# Editing an antibody Fv against a bacterial deaminase-reductase domain protein

The target was a bifunctional deaminase-reductase C-terminal domain-containing protein from Bacteroidota: MRKLVAYIAISLDGKIADAEGGVGWLDTINHPKDEDYGYSAFIETIDTTVMGNATYQQVLGFDMPFPYKEQKNYVLTRNRNLKEDEYATFITSDHAKRLKEIKQEQGKDIWLIGGGEVNTLCLKASLLDEMIVHFMPFIVGKGIPIFSDAQLMQNLELTSSKVYSSGVMELRYKVNYR

The starting antibody Fv was: VH: QVQLQESGPGLVKPSETLSLTCTVSGFPHYSVGDHWVRQAPGKGLEWLGVIYLFRHNYYNTPFTSRLTISVDTSKNQFSLKLSSVTAADTAVYYCARIDDTHQHHWGQGTLVTVSS VL: EIVLTQSPDFQSVTPKEKVTITCRASQSVDRQLHWYQQKPDQSPKLLIKHASTLESGIPSRFSGSGSGTDFTLTINSLEAEDAATYYCQQSYDIPLTFGQGTKLEIK

Folding the sequences together gives this model.
């Protein structure tokens, strides 16, 4: 069975975006030249992405080459009127059931891109297998949390950690549903 | 009010390096992409290159060996260096920024003449 | 490299008329095509992004349509101030490219 893996940057105070949904604060950190925080290795482990429509539209709105052209991209939405798109397959209903079916297909692992509502859906449905979290040395304050439901309680097993010279900390977790 | 202003020498000798800086002011958001575009007199727009979010640099094919784009976030500036210039590099040079709210911002342009 | 070919190169137009400018891409750019207006001695100004989304502050007489390889900019009652050169630009793939431009003059 394919793994659903969250590979995600997070502020020290648990935010994946500022209050306006922006991620530009990630560039305020003085990253070493050519440091990619394991991205090149990670991207080779996946062939499929999953994201919310708000995340998808934000990426499209930057007017740059779509970064996930090489992957099968699933976009979760409740809007049934969305037009077919070159990059994305829209899932308009039965999101958890459809994601479970996708995980049962043959292939490489699946990258859960976000945002907070989709992350929450996946965790509640026991679909999220692993988290690779990059904690940024930055405090956002008012912003979008990594999980949108305050009633989530879930044990995680730490499987590895790494500290970067930039002050970024990578933590890898396995999700323990039992 | 967001403003972009190109600065640098208006006259550069052949074979030398053209160096320009774009200074951004009044900018309450974050950059997604910082671009340089030029326009030779009486000609169309030519995209030179970009530095995108997460420090990804891309250059137009004819410039890959001569062009460097860099950013200084502490000064809210980004820069262009074009080495080994010829008269064909005479143009108006524009800086442009796309921000994380999807707004596009352009500088006023600066003419750089390559002449002995 | 994706080549954008605009048509016409030049057009002399009468105020209040409808003007149509086309842009053809050498390969699909999906909806990642944008339209700019440039007046003499000014920087380019974004009119339309993502094929059909009107930029804030742009008059509603401007519209865009298309997807894939064939795109159209329409000015639906030309004003004298619309005399300018118009460029399409794609952001689908590196290098980013502009069309050769379409110059509109007022008769």
């Amino acid at each position: 069975m394919r793994k659903l893996v969250a590979y995600i940057a997070i502020s020290l105070d648990g935010k994946i975006a500022d209050a306006e949904g922006g991620v530009g604060w990630l560039d305020t950190i003085n990253h070493p030249k050519d440091e990619d925080y394991g991205y090149s290795a990670f991207i080779e482990t996946i062939d499929t992405t999953v994201m919310g429509n708000a995340t998808y539209q934000q990426v499209l709105g930057f007017d740059m080459p779509f970064p996930y052209k090489e992957q099968k991209n699933y976009v979760l939405t409740r809007n049934r009127n969305l037009k077919e798109d070159e990059y994305a397959t829209f899932i308009t209903s039965d999101h958890a059931k459809r994601l479970k079916e996708i995980k049962q297909e043959q292939g490489k692992d699946i990258w859960l891109i976000g945002g907070g509502e989709v992350n929450t859906l996946c965790l509640k449905a026991s679909l999220l297998d692993e988290m690779i979290v990059h904690f940024m040395p930055f405090i956002v304050g008012k912003g979008i949390p990594i999980f949108s439901d305050a009633q989530l309680m879930q044990n995680l097993e730490l499987t590895s950690s790494k500290v970067y010279s930039s002050g970024v900390m990578e933590l890898r977790y396995k999700v323990n549903y039992r | 009010q967001v403003q972009l202003q190109e600065s640098g020498p208006g006259l550069v000798k052949p074979s030398e390096t053209l160096s320009l800086t774009c200074t951004v002011s009044g900018f309450p958001h974050y950059s997604v992409g910082d671009h340089w575009v030029r326009q030779a007199p009486g000609k169309g727009l030519e995209w030179l290159g970009v530095i995108y979010l997460f420090r990804h640099n891309y250059y137009n094919t004819p410039f890959t060996s001569r062009l460097t784009i860099s950013v200084d976030t502490s000064k809210n500036q980004f820069s262009l260096k074009l080495s080994s210039v010829t008269a064909a590099d005479t143009a108006v040079y524009y800086c442009a920024r796309i921000d994380d709210t999807h707004q596009h911002h352009w500088g006023q342009g600066t003419l750089v003449t390559v002449s002995s | 490299e994706i080549v954008l070919t605009q048509s016409p190169d030049f057009q002399s137009v009468t105020p209040k008329e409808k003007v149509t400018i086309t842009c053809r891409a050498s390969q699909s750019v999906d909806r990642q095509l944008h339209w700019y207006q440039q007046k003499p001695d000014q920087s380019p100004k974004l009119l339309i992004k993502h094929a059909s989304t009107l930029e804030s502050g742009i008059p509603s007489r401007f519209s865009g349509s298309g997807s894939g390889t064939d795109f159209t900019l329409t000015i639906n009652s030309l004003e004298a101030e619309d005399a300018a050169t118009y460029y399409c630009q794609q952001s689908y793939d590196i290098p980013l490219t502009f069309g050769q431009g379409t110059k509109l003059e007022i008769k």

The site comprised a target stretch from Asp18 to Tyr37, another from Gln58 to Lys69, and the loop residues Glu86 and Tyr87, mixing acidic side chains with nonpolar ones such as Phe62, Met64 and Pro65. Below, H: and L: mark the antibody's heavy and light chains, unprefixed residues belong to the target, and numbering is sequential along each chain.

All structures and binding effects were computed, and none was measured experimentally. Each mutant was compared with the reference, the best design up to that point, initially the starting Fv.

## H:H102K + L:D30V + L:Q32R

This mutant was predicted to weaken binding greatly. In CDR-H3, lysine kept H:His102's contact with Gly61 and Phe62 but lost its hydrogen bond to the Gln58 backbone. In CDR-L1, L:Val30 removed a negative charge beside Glu86, while L:Arg32 exchanged a hydrogen bond to Tyr87 for one to the Leu60 backbone. The lost bonds may have outweighed the charge relief.

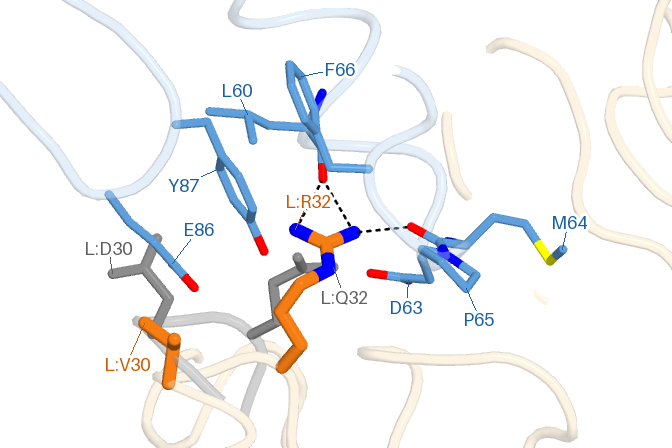
L:Q32R and L:D30V near Leu60, Met64, Glu86 and Tyr87, with old side chains gray, new ones orange and target residues blue. Here and below, any dashes link polar atoms that lie close in one sampled model; some don't hold up in repeat predictions, and the text doesn't count them.

## H:Y30I + H:H102M

Replacing these rings with aliphatic side chains was predicted to weaken binding. H:Tyr30 in CDR-H1 had rested against Gly24, Trp25 and Thr28, whereas isoleucine reached only Gly24. H:Met102 stayed against Gly61 and Phe62, but its side chain could not donate histidine's hydrogen bond to Gln58.

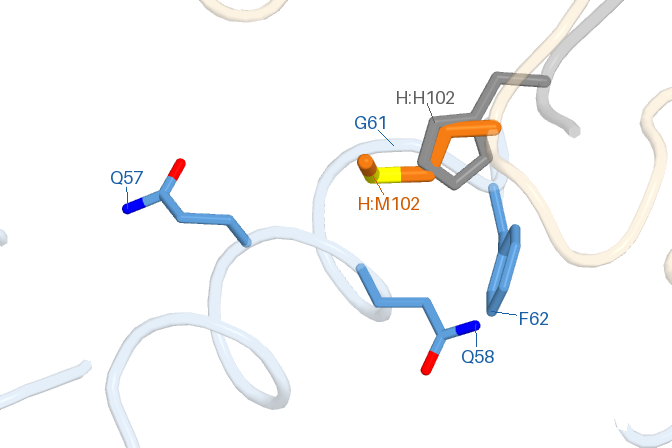
H:H102M beside Gln58, Gly61 and Phe62.

## H:F54Y + H:D99K + H:D100Y + L:S91H

Predicted binding weakened sharply with these edits. In the reference, H:Phe54 had lain against Leu26, H:Asp100 against Gly22 and L:Ser91 against Asp63, while H:Asp99 grazed Phe62. Every replacement was larger, so crowding was plausible, but the mutant could not be placed reliably enough to tell.

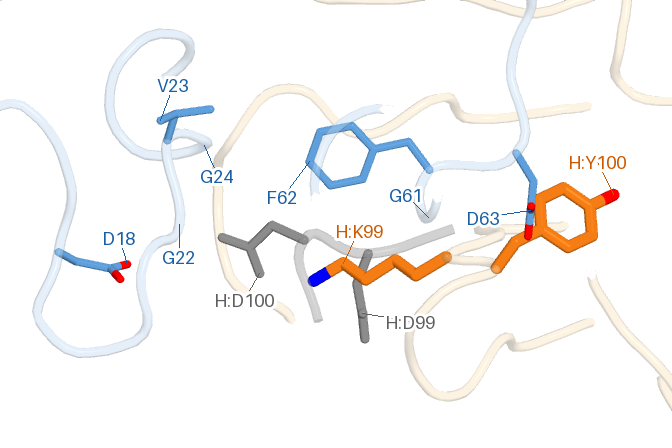
H:D100Y and H:D99K laid onto the reference pose, near Asp18, Gly22 and Phe62.

## H:H102K + L:Q32R

This pair was predicted to weaken binding severely. H:Lys102 again lost Gln58, and L:Arg32 bonded to the Leu60 backbone in place of Met64 and Tyr87. Nearby, L:Tyr92 lost its packing against Lys69 and Tyr87. The large loss seen in the first mutant therefore did not require L:D30V.

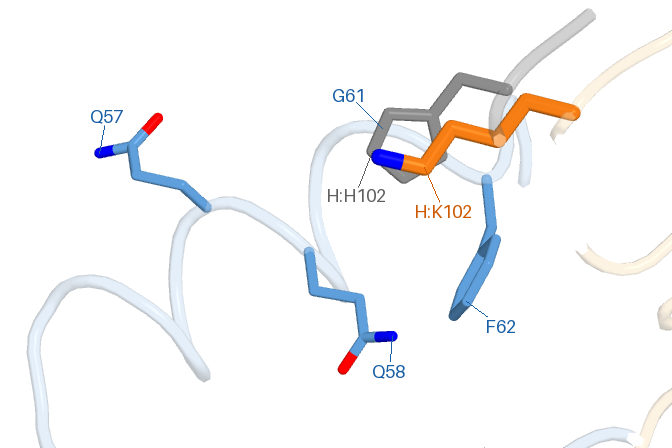
H:H102K beside Gln58, Gly61 and Phe62.

## H:Y30E + H:V32Q + H:D99I

A large weakening of binding was predicted here. H:Glu30 gave up tyrosine's contacts around Trp25 and brought a negative charge near Asp18, probably a repulsive pairing. H:Gln32 still met Phe62, and H:Ile99 made no lasting contact. The Fv shifted, losing the hydrogen bonds from H:Phe54 to Asp27 and from H:His102 to Gln58.

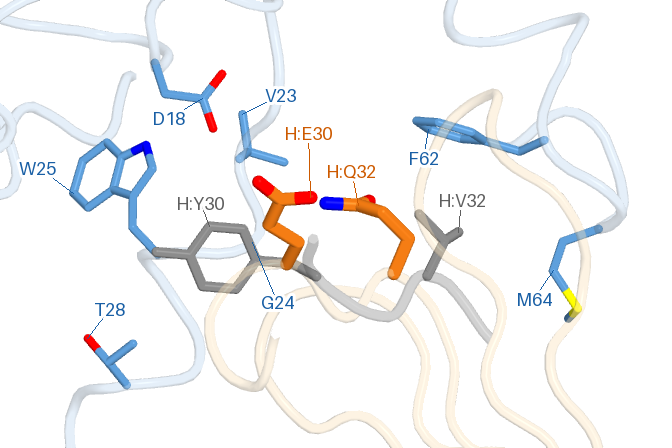
H:Y30E and H:V32Q near Asp18, Trp25, Thr28 and Phe62.

## H:V32L + H:R55G + H:H102K + L:I94F

Together these edits were predicted to weaken binding. H:Leu32 kept Phe62, H:Gly55 remained marginal to the interface, and L:Phe94 added Met64 to the existing Pro65 contact. However, H:Lys102 lost Gln58, and in a shifted pose H:Phe54 left Leu26 and Asp27 for Tyr37. The added nonpolar contact apparently did not compensate.

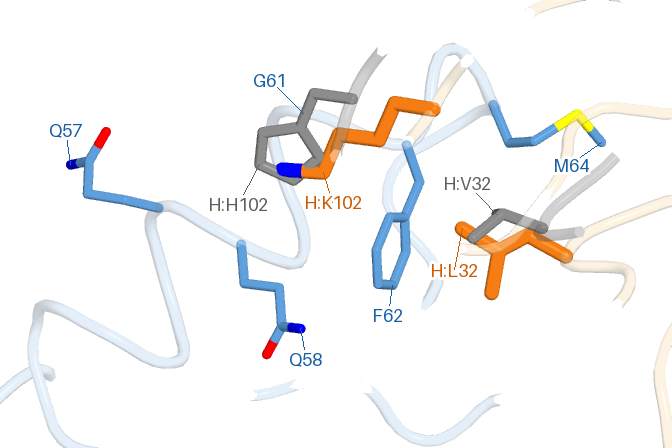
H:H102K and H:V32L near Gln58, Phe62 and Met64.

## H:Y30N + H:F54T + L:I94R

These polar replacements were predicted to weaken binding substantially. They removed the side chains that had covered Trp25, Leu26 and Pro65, respectively. Loss of nonpolar burial was a reasonable explanation, although no dependable model of the complex emerged to support it.

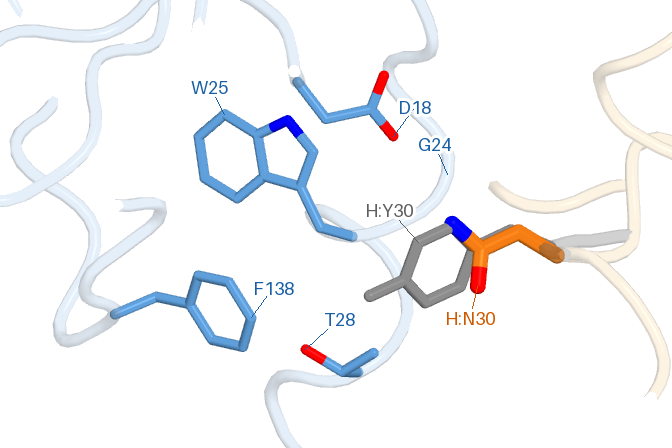
H:Y30N laid onto the reference pose, near Gly24, Trp25 and Thr28.

## H:Y30L + L:L96Q

The prediction for this mutant was weakened binding. L:Gln96 in CDR-L3 gained a hydrogen bond to the Asp63 backbone, where leucine had only brushed Pro65. But H:Leu30, like isoleucine, lost Trp25 and Thr28, suggesting that hydrophobicity alone could not replace tyrosine's broad ring.

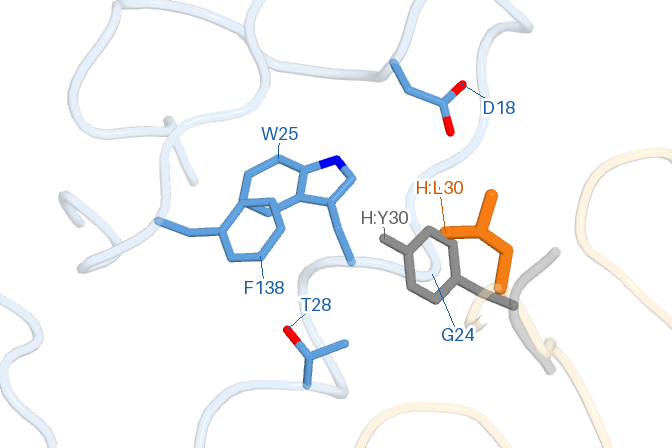
H:Y30L near Gly24, Trp25 and Thr28.

## H:Y52R + L:S91R + L:Y92L + L:D93H

Binding was predicted to weaken markedly. H:Tyr52 had contacted Met64 and Pro65. In CDR-L3, the small L:Ser91 had sat against Asp63, L:Tyr92 had engaged Lys69, Glu86 and Tyr87, and L:Asp93 had been peripheral. The mutant's placement was too uncertain for its contacts to explain the loss.

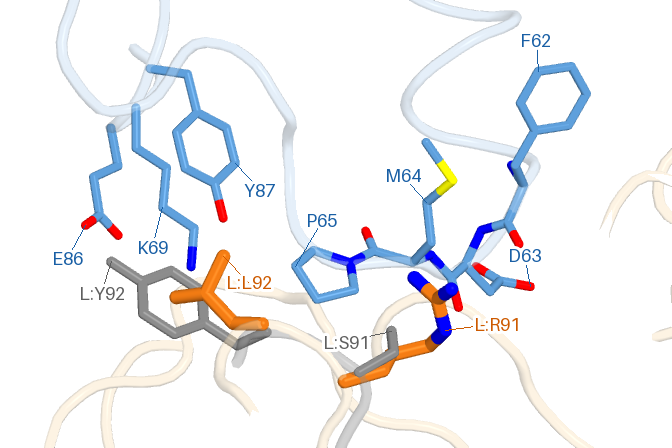
L:Y92L and L:S91R laid onto the reference pose, near Asp63, Lys69, Glu86 and Tyr87.

## H:T101R + L:D93L

This pair was predicted to strengthen binding. H:Thr101 in CDR-H3 had scarcely reached Glu20, whereas the longer, positive arginine formed salt bridges with Asp18 and Glu20. Its neighbours H:Asp100 and H:His102 gained hydrogen bonds to Gln58. L:Leu93 remained at the fringe of Pro65 and Lys69, so arginine was the likelier contributor, though it was not tested alone. The mutant became the reference.

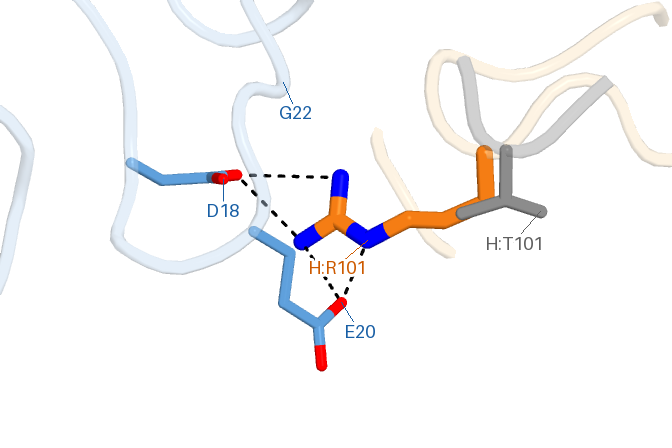
H:T101R near Asp18, Glu20 and Gly22.

## L:Y92H + L:L96Y

These CDR-L3 edits were predicted to weaken binding greatly. L:His92 kept the backbone hydrogen bond to Lys69 and bonded to Tyr87, but lost tyrosine's hold on Glu86. L:Tyr96 settled against Pro65 while H:Val50 and H:Tyr58 lost Met64, hinting that its bulk disturbed the adjacent heavy-chain packing.

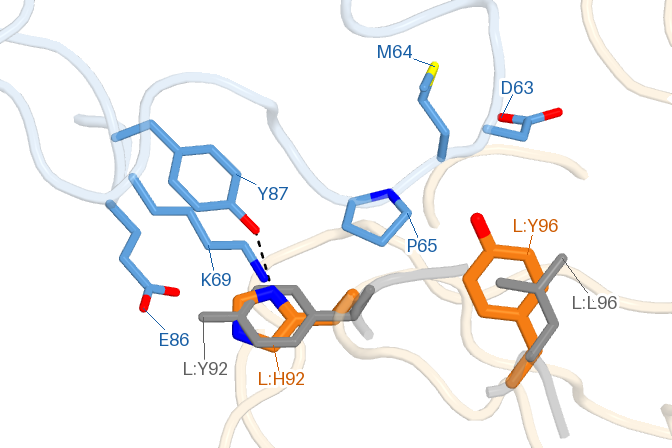
L:Y92H and L:L96Y near Pro65, Lys69, Glu86 and Tyr87.

## H:N57T + H:I98E + H:H104I

Predicted binding strengthened, and this mutant became the reference. In CDR-H3, H:Ile98 had only skimmed the target; glutamate lay against Phe62 and Asp63 and hydrogen-bonded to the Asp63 backbone, which may explain how an acid suited this acidic spot. H:Ile104 lost histidine's bond to Asp63, as did L:His50, but L:His34 gained one. H:Thr57, like the asparagine before it, made no persistent contact.

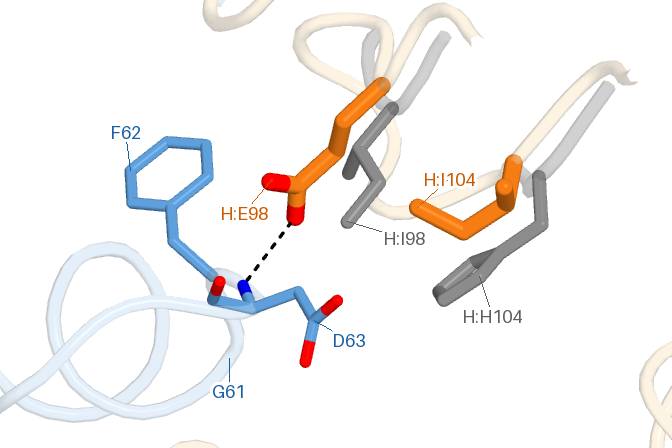
H:I98E and H:H104I beside Gly61, Phe62 and Asp63.

## H:Y52F + H:D100N + L:S28T + L:Y92L

This combination left predicted binding essentially unchanged, and the reference stood. H:Asn100 turned a like-charge approach to Asp18 into a hydrogen bond, and H:Phe52 added contact with Phe62. Conversely, L:Leu92 retained only its backbone bond to Lys69, and H:Arg101 lost its salt bridge to Asp18. L:Thr28 stayed off the interface. Gains and losses may have cancelled.

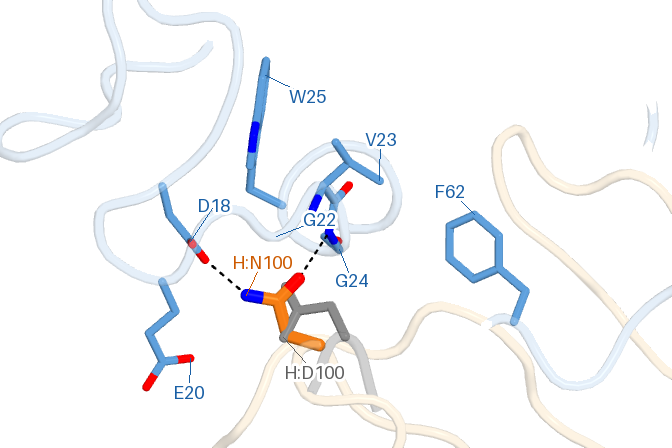
H:D100N near Asp18, Gly22, Val23 and Gly24.

## H:Y52I + L:D30L + L:L93D + L:I94Y

These edits were predicted to strengthen binding. L:Leu30 replaced an acid beside Glu86 with nonpolar contact to Glu86 and Tyr87. The restored L:Asp93 now formed a salt bridge with Lys69. L:Tyr94 kept Pro65, although both it and H:Ile52 gave up Met64. Better charge matching plausibly outweighed that loss, and the whole set was carried into the new reference.

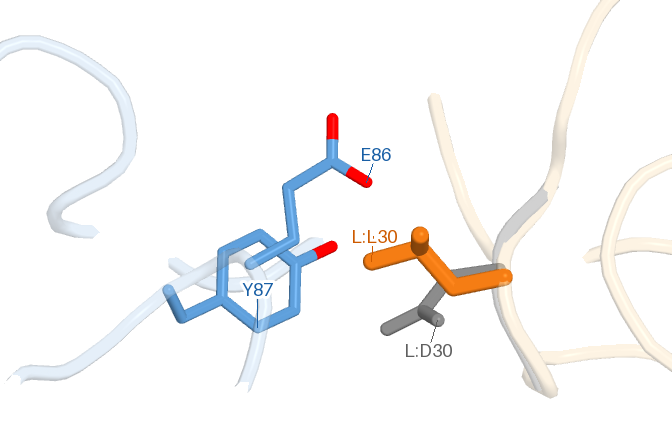
L:D30L beside Glu86 and Tyr87.

## H:Y30I + H:R55N + L:S91N

A steep weakening of binding was predicted. H:Ile30 again lost Trp25 and Thr28. In this reference, H:Arg55 of CDR-H2 had formed a salt bridge with Asp27 and bonded to the backbones of Asp27 and Ile29; the shorter, neutral asparagine bonded to the His31 backbone instead. L:Asn91 preserved serine's contacts with Asp63 and Met64, making the heavy-chain edits the likelier cause, although L:Gln89 also lost its bond to Asp63.

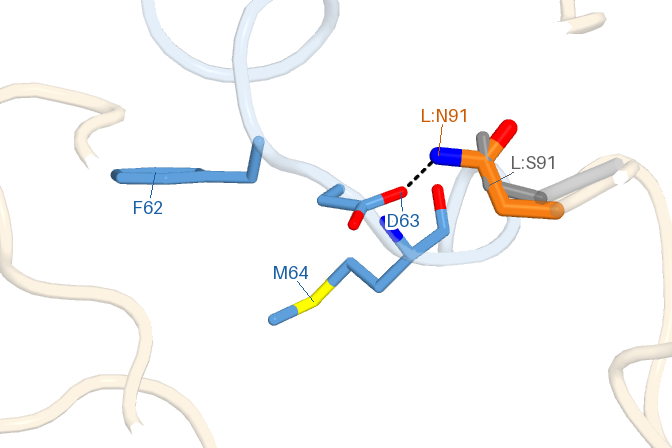
L:S91N beside Phe62, Asp63 and Met64.

## L:D93S + L:Y94K

This CDR-L3 pair was predicted to weaken binding. L:Ser93 lost the salt bridge to Lys69, while L:Lys94 kept Pro65 and added Met64. Removing an acid and adding a base probably made the loop a poorer partner for the positive Lys69.

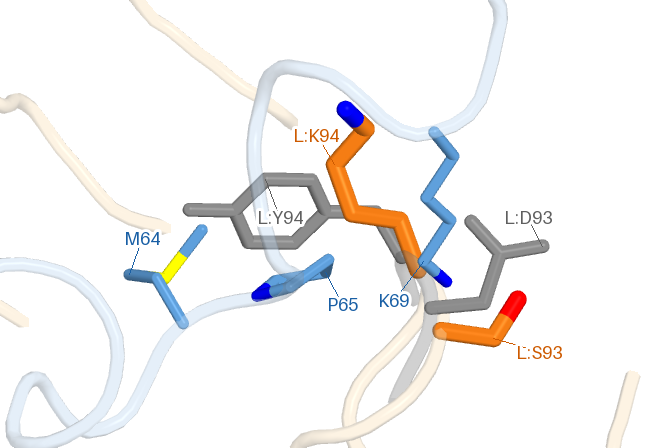
L:Y94K and L:D93S near Met64, Pro65 and Lys69.

## H:E98Y + L:H50L

Modelled binding weakened with these edits. H:Tyr98 still lay against Phe62 and Asp63, but bonded to the backbone of Gly61 instead of Asp63. In CDR-L2, L:Leu50 lost histidine's contact with Gly61 and merely grazed Leu60. Either change could have been responsible.

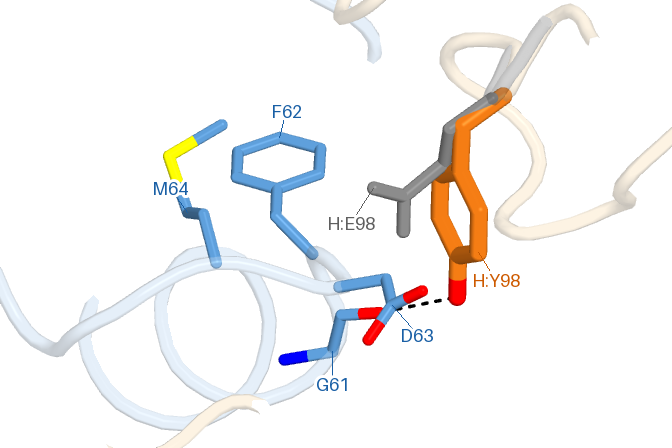
H:E98Y beside Gly61, Phe62, Asp63 and Met64.

## The final design

The best design carried H:Y52I + H:N57T + H:I98E + H:T101R + H:H104I + L:D30L + L:I94Y, which together were predicted to strengthen binding greatly over the start, with a confidently modelled interface.

Its sequence was: VH: QVQLQESGPGLVKPSETLSLTCTVSGFPHYSVGDHWVRQAPGKGLEWLGVIILFRHTYYNTPFTSRLTISVDTSKNQFSLKLSSVTAADTAVYYCAREDDRHQIHWGQGTLVTVSS VL: EIVLTQSPDFQSVTPKEKVTITCRASQSVLRQLHWYQQKPDQSPKLLIKHASTLESGIPSRFSGSGSGTDFTLTINSLEAEDAATYYCQQSYDYPLTFGQGTKLEIK

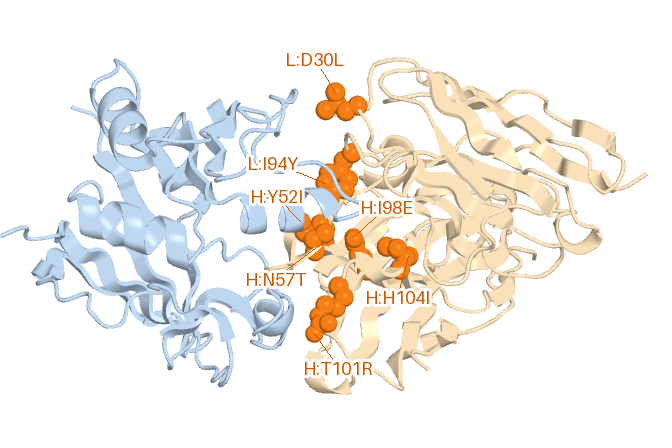
The final complex, with the target pale blue, the Fv pale orange and side chains that differ from the start as orange spheres.

## What the predictions favored

Because edits always came in groups, these preferences were inferences. On the heavy chain, the predictions favored tyrosine's broad ring at H:30 against Trp25 and Thr28, and histidine at H:102, able both to contact Phe62 and to bond to the Gln58 backbone. Every mutant that replaced either fared worse. H:Phe54 supplied nonpolar contact with Leu26, long positive side chains at H:55 and H:101 matched Asp27 and Glu20, and H:Glu98 reached the Asp63 backbone.

On the light chain, they favored leucine at L:30 beside Glu86, glutamine at L:32 bonding to Met64 and Tyr87, an acid at L:93 facing Lys69, and an uncharged, bulky residue at L:94 over Pro65. Polar L:His34, L:Gln89 and L:Ser91 surrounded Asp63. Tyrosine was retained at L:92, though leucine was tolerated in one combination.

The predictions disfavored introducing an acid at H:30 near Asp18, and they did not reward positive charge indiscriminately. Despite the acidic site, mutants with lysine at H:102, arginine at L:32 or either at L:94 all fared worse. Positive charge appeared useful where it reached a target carboxylate without displacing an existing hydrogen bond.